The binder covered a patch of β-strands and adjoining loops on the TRAM domain of RimO, the ribosomal protein uS12 methylthiotransferase of Ralstonia nicotianae. On this surface, exposed aromatic and aliphatic side chains lay among acidic ones. All structures and binding effects described here were computed rather than measured, so however reasonable they seem, they remain predictions.

Target sequence: QRKVGKTLRVLVDEVNQDGGIGRSSADAPEIDGLVYIAPPSKPYKRYKAGDFVSVKITGADGHDLWGEV

Starting minibinder, 77 residues: SQQRKQQILQRAERQARRLFRKASRLRRIVKRLKRQQRRQPSGKIAKEIAILQSLTRLLIAVAFKKKRDAKQEVRNQ

Predicted starting complex, target first:
């Protein structure tokens, strides 16, 4: 996938203890693509719903991505 | 060996990819149900949404756990 290895700005929609779900700011609103965000590996990397965070993309399937902060 | 470590990580990535794909499929079903719920509210639909959301979160959690466990396994070697 073209975006694997790149860092994207992601608007965080949801967060729980197991990670987060967001959308890339680069995607058009009608595109149904999601970014799954790993739980923070360190306390200073914590993120909340409504945050814009930089996510390093580690994998992809179709329009959906996943990565870590 | 380095080849073995790469195989461990690649296997975990394939497993996580399958789980994320399933999670994404479930999320699309939930979106459809939420639209239906807004048009015609139903206790049955609300319950189904809650169940599928819980399963979606579990699939995402397991996907990241598989990737995390594989990294730990490689680090321990």
């Amino acid at each position: 996938q073209r975006k694997v290895g790149k860092t994207l700005r992601v608007l965080v929609d949801e967060v729980n203890q197991d990670g987060g779900i967001g959308r890339s700011s680069a995607d058009a609103p009608e595109i149904d693509g999601l970014v799954y965000i790993a739980p923070p590996s360190k306390p200073y990397k914590r993120y909340k719903a409504g945050d814009f965070v930089s996510v390093k993309i580690t994998g992809a399937d179709g329009h959906d991505l996943w990565g870590e902060v | 060996s380095q080849q073995r470590k790469q195989q461990i990580l690649q296997r975990a990535e394939r497993q996580a990819r399958r789980l994320f794909r399933k999670a994404s499929r479930l999320r699309r079903i939930v979106k459809r149900l939420k639209r239906q719920q807004r048009r015609q509210p139903s206790g049955k639909i609300a319950k189904e949404i809650a169940i599928l959301q819980s399963l979606t979160r579990l699939l995402i959690a397991v996907a990241f756990k598989k990737k995390r466990d594989a990294k730990q396994e490689v680090r321990n070697q």

Two binder helices met the target. Binder Phe20 in helix 1 and Phe64 in helix 2 both rested against target Tyr36 and Trp66, while binder arginines and lysines paired with target Glu14, Asp32, Asp61 and Glu68. Every mutation was made in the binder, and each variant was built on, and compared with, the best design so far.

## Variant 1: Phe20→Leu/Arg57→Tyr

Phe20→Leu/Arg57→Tyr gave a large predicted loss of affinity. Phe20 had lain against target Tyr36 and Trp66, whereas Arg57 in helix 2 had only grazed target Glu14 and Asn16. The variant could not be placed reliably on the target. Leucine may have been a poor substitute for a flat ring between aromatic partners, but the effects of the two mutations could not be separated.

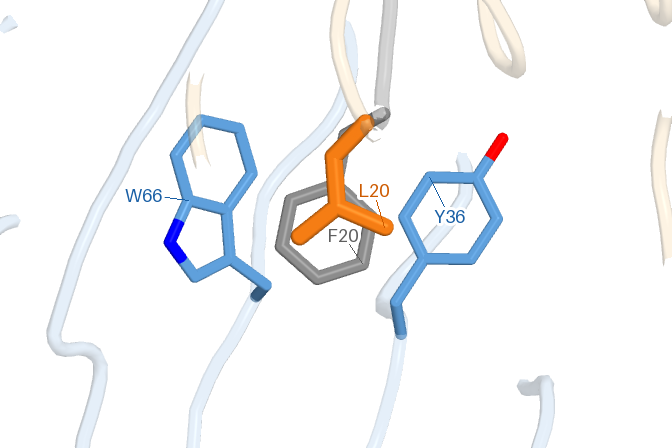
Phe20→Leu beside target Tyr36 and Trp66, with the old side chain in gray, the new one in orange and target residues in blue. Each close-up shows one of several predicted models, with close polar atoms joined by dashes; only those that persist from model to model count as bonds in the text.

## Variant 2: Phe20→Tyr/Arg27→Trp

With Phe20→Tyr/Arg27→Trp, predicted affinity fell sharply. Arg27 in helix 1 had formed a salt bridge with target Glu14 and stretched across target Ile21, Leu34 and Tyr36. No dependable binding arrangement emerged. The bulky, uncharged tryptophan, the added hydroxyl at position 20, or both may have fitted badly.

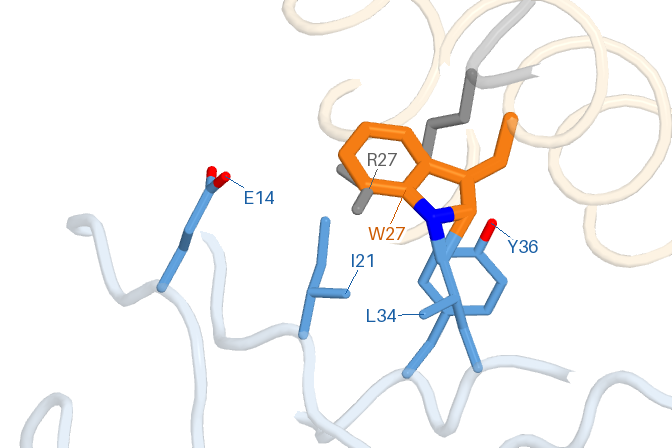
Arg27→Trp with target Glu14, Ile21, Leu34 and Tyr36.

## Variant 3: Lys31→Tyr/Phe64→Leu

Lys31→Tyr/Phe64→Leu was predicted to destabilize the complex. Lys31 in helix 1 had paired with target Asp32, and Phe64 had covered target Tyr36, Ile37, Ala38, Pro39 and Trp66. Neither replacement kept a lasting contact, and the binder sat differently. Losing a charge pair and a broad ring together probably removed support for the original placement.

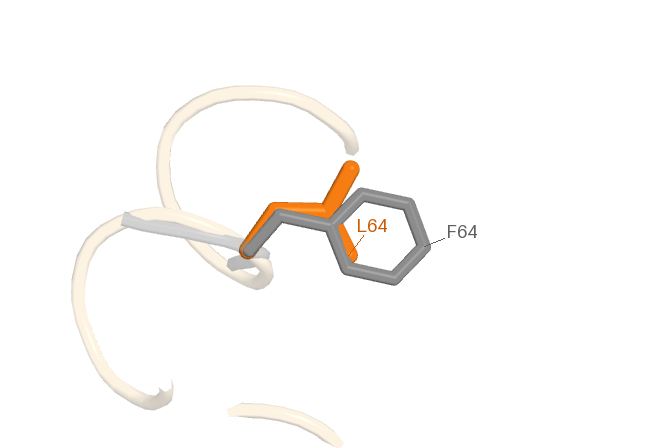
Phe64→Leu, with the old binder superimposed on the new pose and no target residue near enough to be drawn.

## Variant 4: Glu13→Tyr/Arg27→Val

Predicted affinity decreased greatly with Glu13→Tyr/Arg27→Val. Glu13 in helix 1 had hydrogen-bonded to target Trp66, but the new contacts were unknown because the binder's position became uncertain. Valine, short and uncharged, was unlikely to match arginine's reach toward target Glu14, and its branched shape generally suits helices less well.

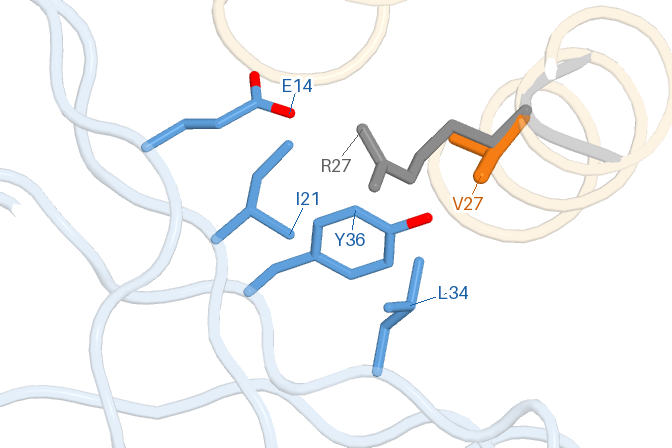
Arg27→Val, with the variant superimposed on the earlier pose, near target Glu14, Ile21, Leu34 and Tyr36.

## Variant 5: Arg17→Lys/Arg21→Met

Arg17→Lys/Arg21→Met, both in helix 1, brought a large predicted loss. Arg17 had touched target Asp61 and Trp66, while lysine kept only the tryptophan contact. Met21 still lay against target Asp61 but could not reproduce Arg21's salt bridge to it. Elsewhere, the Glu13 hydrogen bond to target Trp66, the Ser24 backbone hydrogen bond to target Tyr36 and the Arg27 salt bridge to target Glu14 disappeared, suggesting that helix 1 had loosened along its length.

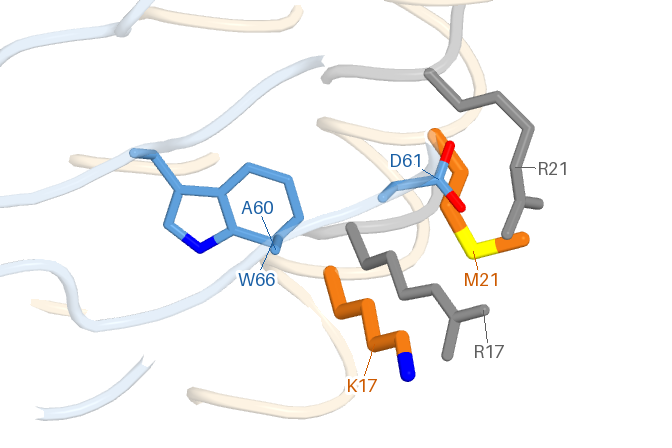
Arg17→Lys/Arg21→Met with target Ala60, Asp61 and Trp66.

## Variant 6: Arg18→Ala/Lys67→Leu

Arg18→Ala/Lys67→Leu left predicted affinity essentially unchanged, and the starting design was retained. Position 18 in helix 1 had no persistent target contact before or after. Lys67 in helix 2 had leaned on target Trp66, which leucine only brushed, and Glu13's hydrogen bond to that ring was lost. Both contacts therefore seemed dispensable.

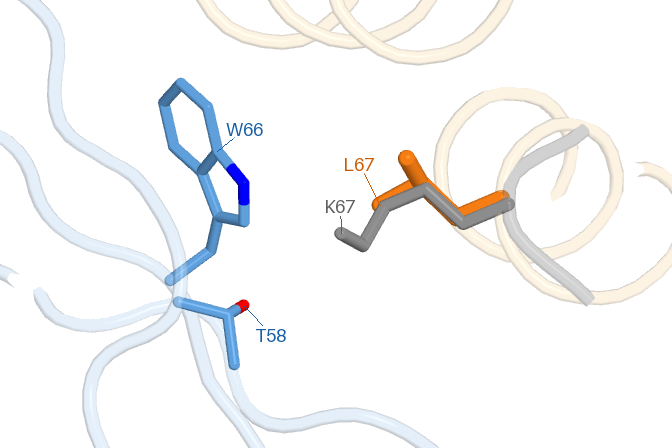
Lys67→Leu with target Thr58 and Trp66.

## Variant 7: Glu13→Lys/Lys67→Phe

Glu13→Lys/Lys67→Phe was predicted to destabilize the complex severely. Both original residues had contacted target Trp66, and the variant had no well-defined placement. Since variant 6 had tolerated weakening those contacts, the cause more likely lay in what was introduced: a reversed charge, a bulky ring, or both.

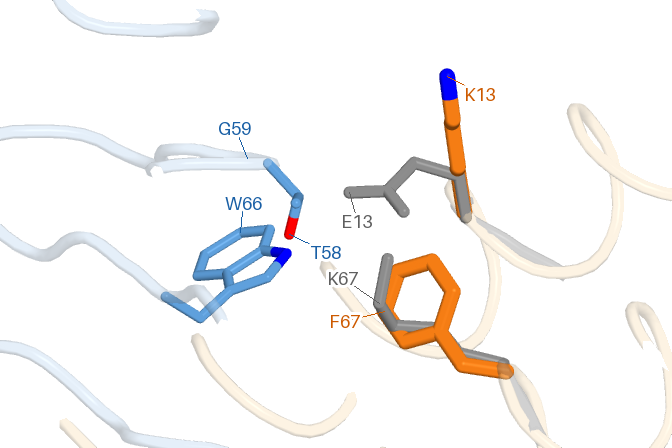
Glu13→Lys/Lys67→Phe, with the variant superimposed on the earlier pose, near target Thr58, Gly59 and Trp66.

## Variant 8: Arg27→Tyr/Lys67→Leu

With Arg27→Tyr/Lys67→Leu, predicted affinity rose, and both mutations were carried forward. Tyr27 replaced the salt bridge to target Glu14 with a hydrogen bond and lay against target Glu14, Ile21 and Leu34. A ring with a polar tip plausibly suited this boundary between hydrophobic and acidic surface. Nearby, binder Arg28 gained salt bridges to target Asp32 and Asp64 and a hydrogen bond to the Asp32 backbone.

Leu67 again only brushed target Trp66, and Glu13 again lost its hydrogen bond. The neutral result of variant 6 hinted that the tyrosine mattered more, although it was never tested alone.

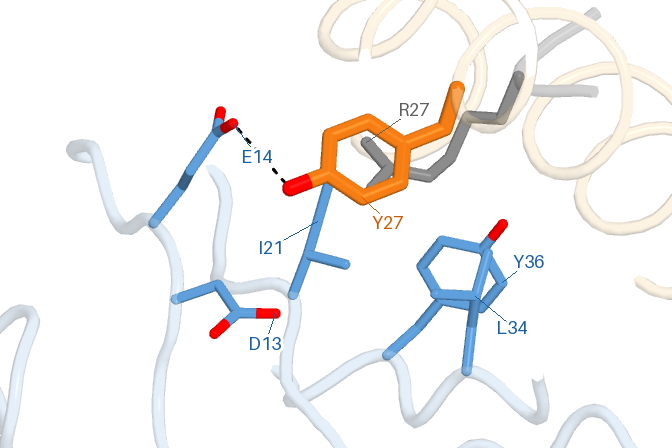
Arg27→Tyr with target Asp13, Glu14, Ile21, Leu34 and Tyr36.

## Variant 9: Tyr27→Arg/Lys31→Arg

Tyr27→Arg/Lys31→Arg produced a predicted loss. The restored Arg27 formed salt bridges with target Asp13 and Glu14, but Arg31 gave up lysine's pairing with target Asp32 and approached target Arg23, a likely source of repulsion. Binder Arg28 lost its hydrogen bond to the target backbone, and binder Lys34 and Gln53 lost their bonds to target Glu14. New salt bridges at one position apparently could not offset the disturbance around it.

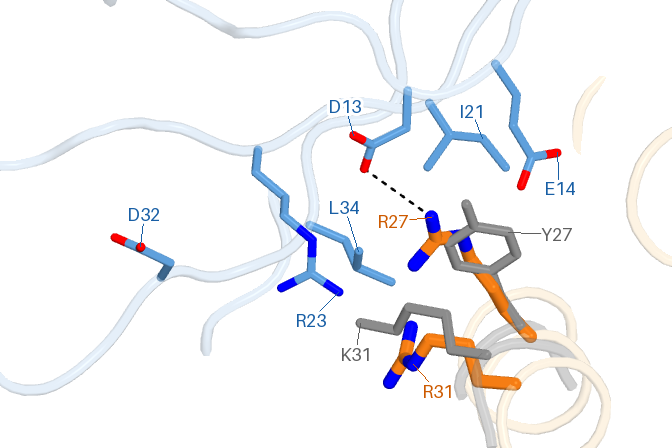
Tyr27→Arg/Lys31→Arg with target Asp13, Glu14, Ile21, Arg23, Asp32 and Leu34.

## Variant 10: Arg28→Gln/Ala61→Met

Predicted affinity fell steeply with Arg28→Gln/Ala61→Met. Glutamine lost Arg28's bonds to target Asp32 and Asp64 and scarcely reached target Leu34. Met61 in helix 2 touched target Asp18, as alanine had. A Ser24 hydrogen bond to target Tyr36 and the Lys31 salt bridge also vanished, though other bonds formed earlier in helix 1. The missing charge or the added bulk may have shifted the binder.

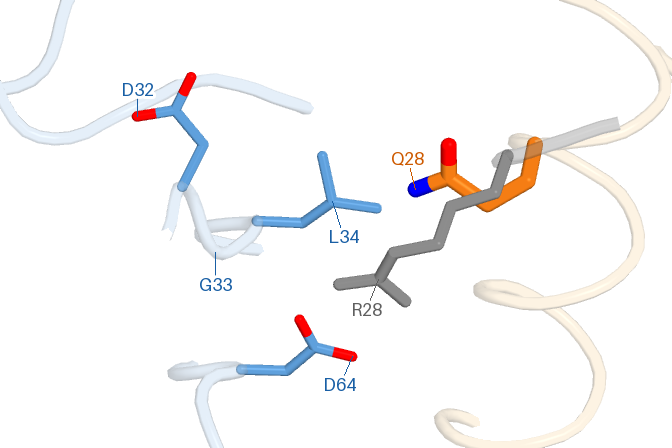
Arg28→Gln with target Asp32, Gly33, Leu34 and Asp64.

## Variant 11: Lys34→Arg/Arg57→Trp

Lys34→Arg/Arg57→Trp was predicted to stabilize the complex, and this became the best design so far. Position 34 in helix 1 kept its salt bridge to target Glu14. Position 57 traded its own bridge to that glutamate for broad contact with target Glu14, Val15, Asn16, Asp18, Gly19, Gly20 and Ile21, while binder Gln53 lost its hydrogen bond. Glycines leave the backbone accessible, which probably let the flat indole settle closely. This was the larger structural change, but the gain belonged to the pair.

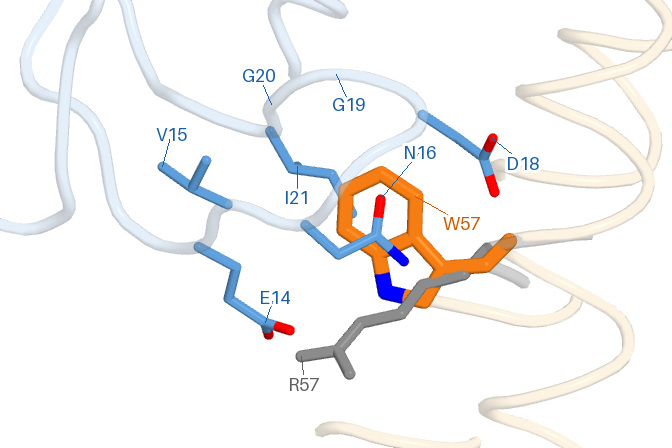
Arg57→Trp with target Glu14 to Asn16 and Asp18 to Ile21.

## Variant 12: Ser24→Ala/Trp57→Arg

A large predicted loss followed Ser24→Ala/Trp57→Arg. Ala24 in helix 1 kept the backbone hydrogen bond to target Tyr36 but lacked serine's hydroxyl, which had bonded to target Tyr36 and Asp64. Arg57 recovered its salt bridge to target Glu14 and touched target Asn16, leaving most of the tryptophan's footprint uncovered. Both changes could have contributed.

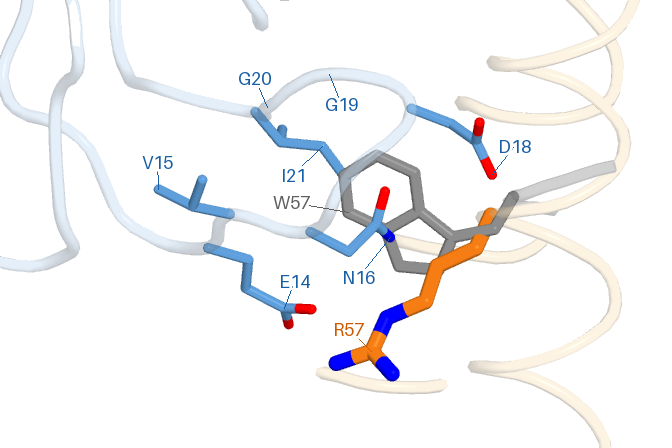
Trp57→Arg with target Glu14 to Asn16 and Asp18 to Ile21.

## Variant 13: Phe20→Trp/Trp57→Met

Phe20→Trp/Trp57→Met greatly decreased predicted affinity. Met57 reached target Glu14, Val15 and Asn16, with a backbone hydrogen bond to the last, but missed the stretch from Asp18 to Ile21. Trp20 kept both aromatic partners and added a backbone hydrogen bond to target Tyr36. However, binder Phe64 parted from target Trp66, and binder Lys71 from target Glu68, so the larger ring may have displaced helix 2.

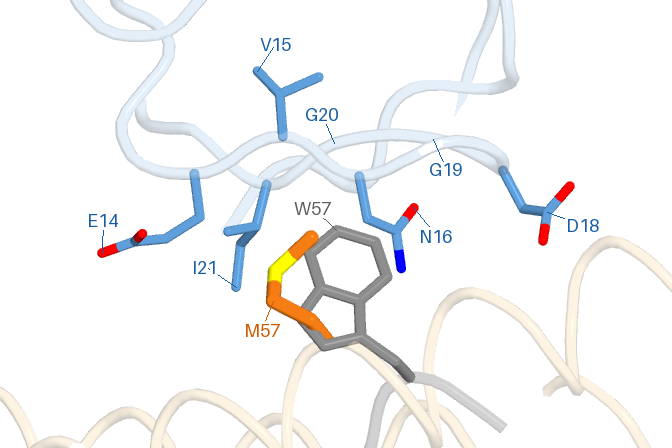
Trp57→Met with target Glu14 to Asn16 and Asp18 to Ile21.

## Variant 14: Arg28→His/Arg68→Tyr

Predicted affinity held about level with Arg28→His/Arg68→Tyr, which was not adopted. Histidine lost the salt bridge to target Asp64 but preserved the hydrogen bond to the target Asp32 backbone and the contact with target Leu34. Arg68 in helix 2 had merely skimmed target Pro39, and tyrosine found no regular partner. A full positive charge at position 28 appeared unnecessary in this design.

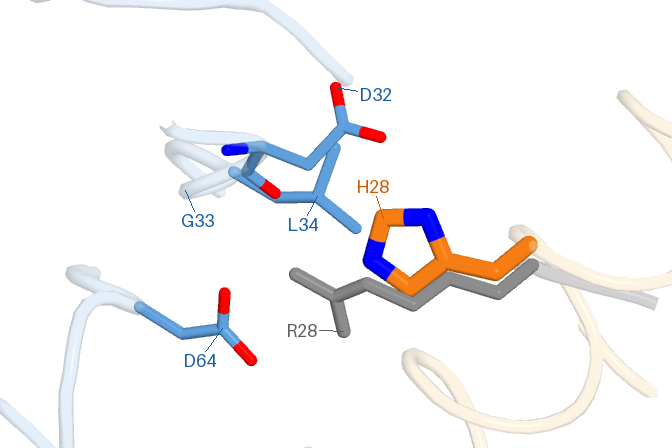
Arg28→His with target Asp32, Gly33, Leu34 and Asp64.

## Variant 15: Arg17→Ala/Arg28→Asn

Arg17→Ala/Arg28→Asn made little difference to predicted affinity and was not kept. Ala17 still touched target Asp61 and Trp66, Asn28 made no sustained contact, and binder Ala23 came against target Tyr36. Tolerance of losing all of Arg28's contacts suggested that the loss in variant 10 involved Met61, or that Arg28 mattered more before Arg34 and Trp57 arrived.

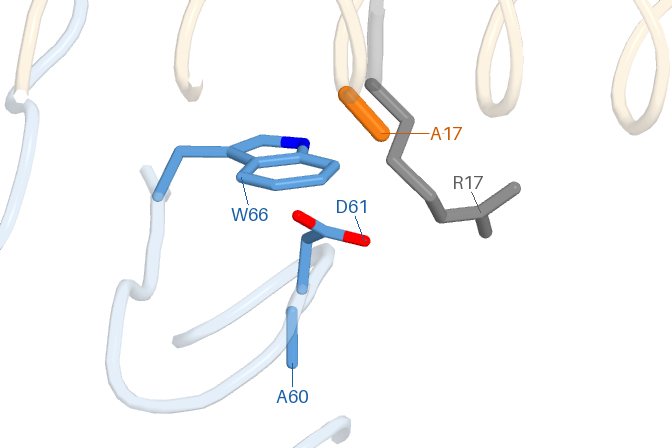
Arg17→Ala with target Ala60, Asp61 and Trp66.

## Variant 16: Arg17→Gln/Arg34→Ile

Arg17→Gln/Arg34→Ile gave no clear predicted gain or loss, leaving the best design so far in place. Gln17 retained both target neighbours and added a hydrogen bond to target Asp61. Ile34 lost the salt bridge to target Glu14, which bonded to binder Gln53 instead, and Trp57 slipped off target Val15. Either the bridge contributed little or the new bonds compensated.

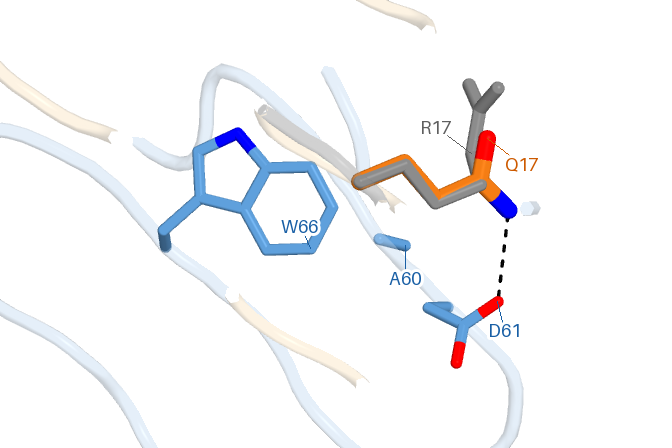
Arg17→Gln with target Ala60, Asp61 and Trp66.

## Variant 17: Ser24→Pro/Trp57→Arg

With Ser24→Pro/Trp57→Arg, predicted affinity fell heavily. Proline rested against target Leu34 and Tyr36 but made none of serine's hydrogen bonds, and it may have distorted helix 1. Arg57 touched only target Asn16. Binder Tyr27 switched its hydrogen bond from target Glu14 to Asp13, and binder Lys31 drew near the like charge of target Arg23. As in variant 12, the hydroxyl and the indole were removed together, so their shares remained unknown.

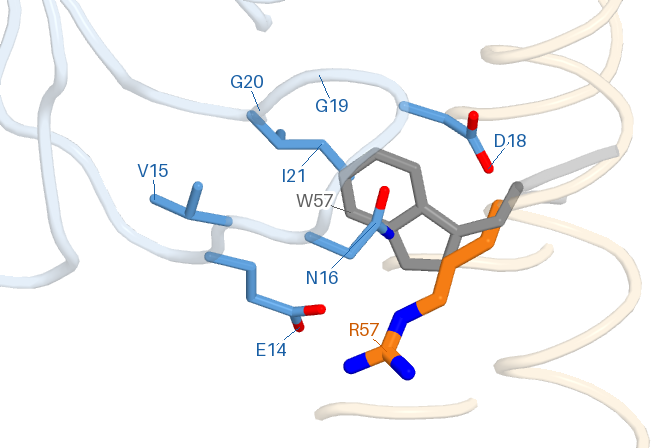
Trp57→Arg beside target Glu14 to Asn16 and Asp18 to Ile21.

## The best design and what the target favored

Variant 11 was the best design overall. It carried Arg27→Tyr/Lys34→Arg/Arg57→Trp/Lys67→Leu, with a large predicted gain over the start and a confidently modelled interface.

Its sequence: SQQRKQQILQRAERQARRLFRKASRLYRIVKRLRRQQRRQPSGKIAKEIAILQSLTWLLIAVAFKKLRDAKQEVRNQ

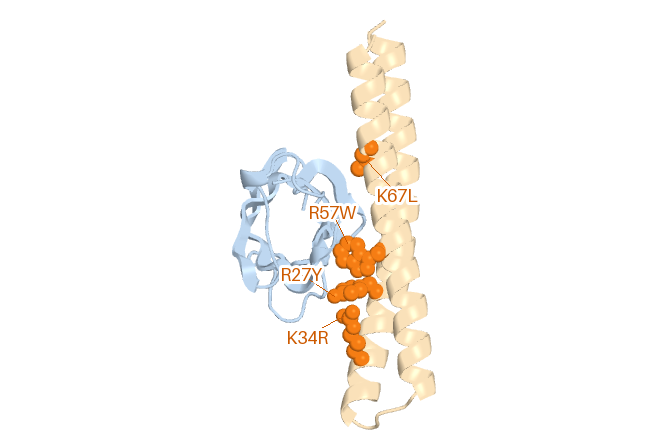
The whole final complex, with the target in pale blue, the binder in pale orange and side chains that differ from the start as orange spheres.

The predictions favored an aromatic core, with binder Phe20 and Phe64 against target Tyr36 and Trp66, and binder Ile60 alongside on target Ile21 and Tyr36. They favored designs with tyrosine at position 27, spanning target Glu14, Ile21 and Leu34, and tryptophan at 57, covering the target surface around Gly19 and Gly20. Small residues completed this face: binder Ser24 bonded to target Tyr36 and Asp64, and binder Ala61 met target Asp18.

Around the core, binder Arg21, Lys31 and Lys71 paired with target Asp61, Asp32 and Glu68, respectively. Binder positions 17, 18, 28, 34 and 68 each gave up a positive charge in at least one variant at little predicted cost, so not every modelled salt bridge appeared essential.

The predictions argued against replacing either phenylalanine, Ser24 or Trp57, and against variants with valine or tryptophan at 27, methionine at 21 or 61, arginine or tyrosine at 31, or lysine at 13 together with phenylalanine at 67. Because mutations always came in pairs, each single-position preference remained an inference.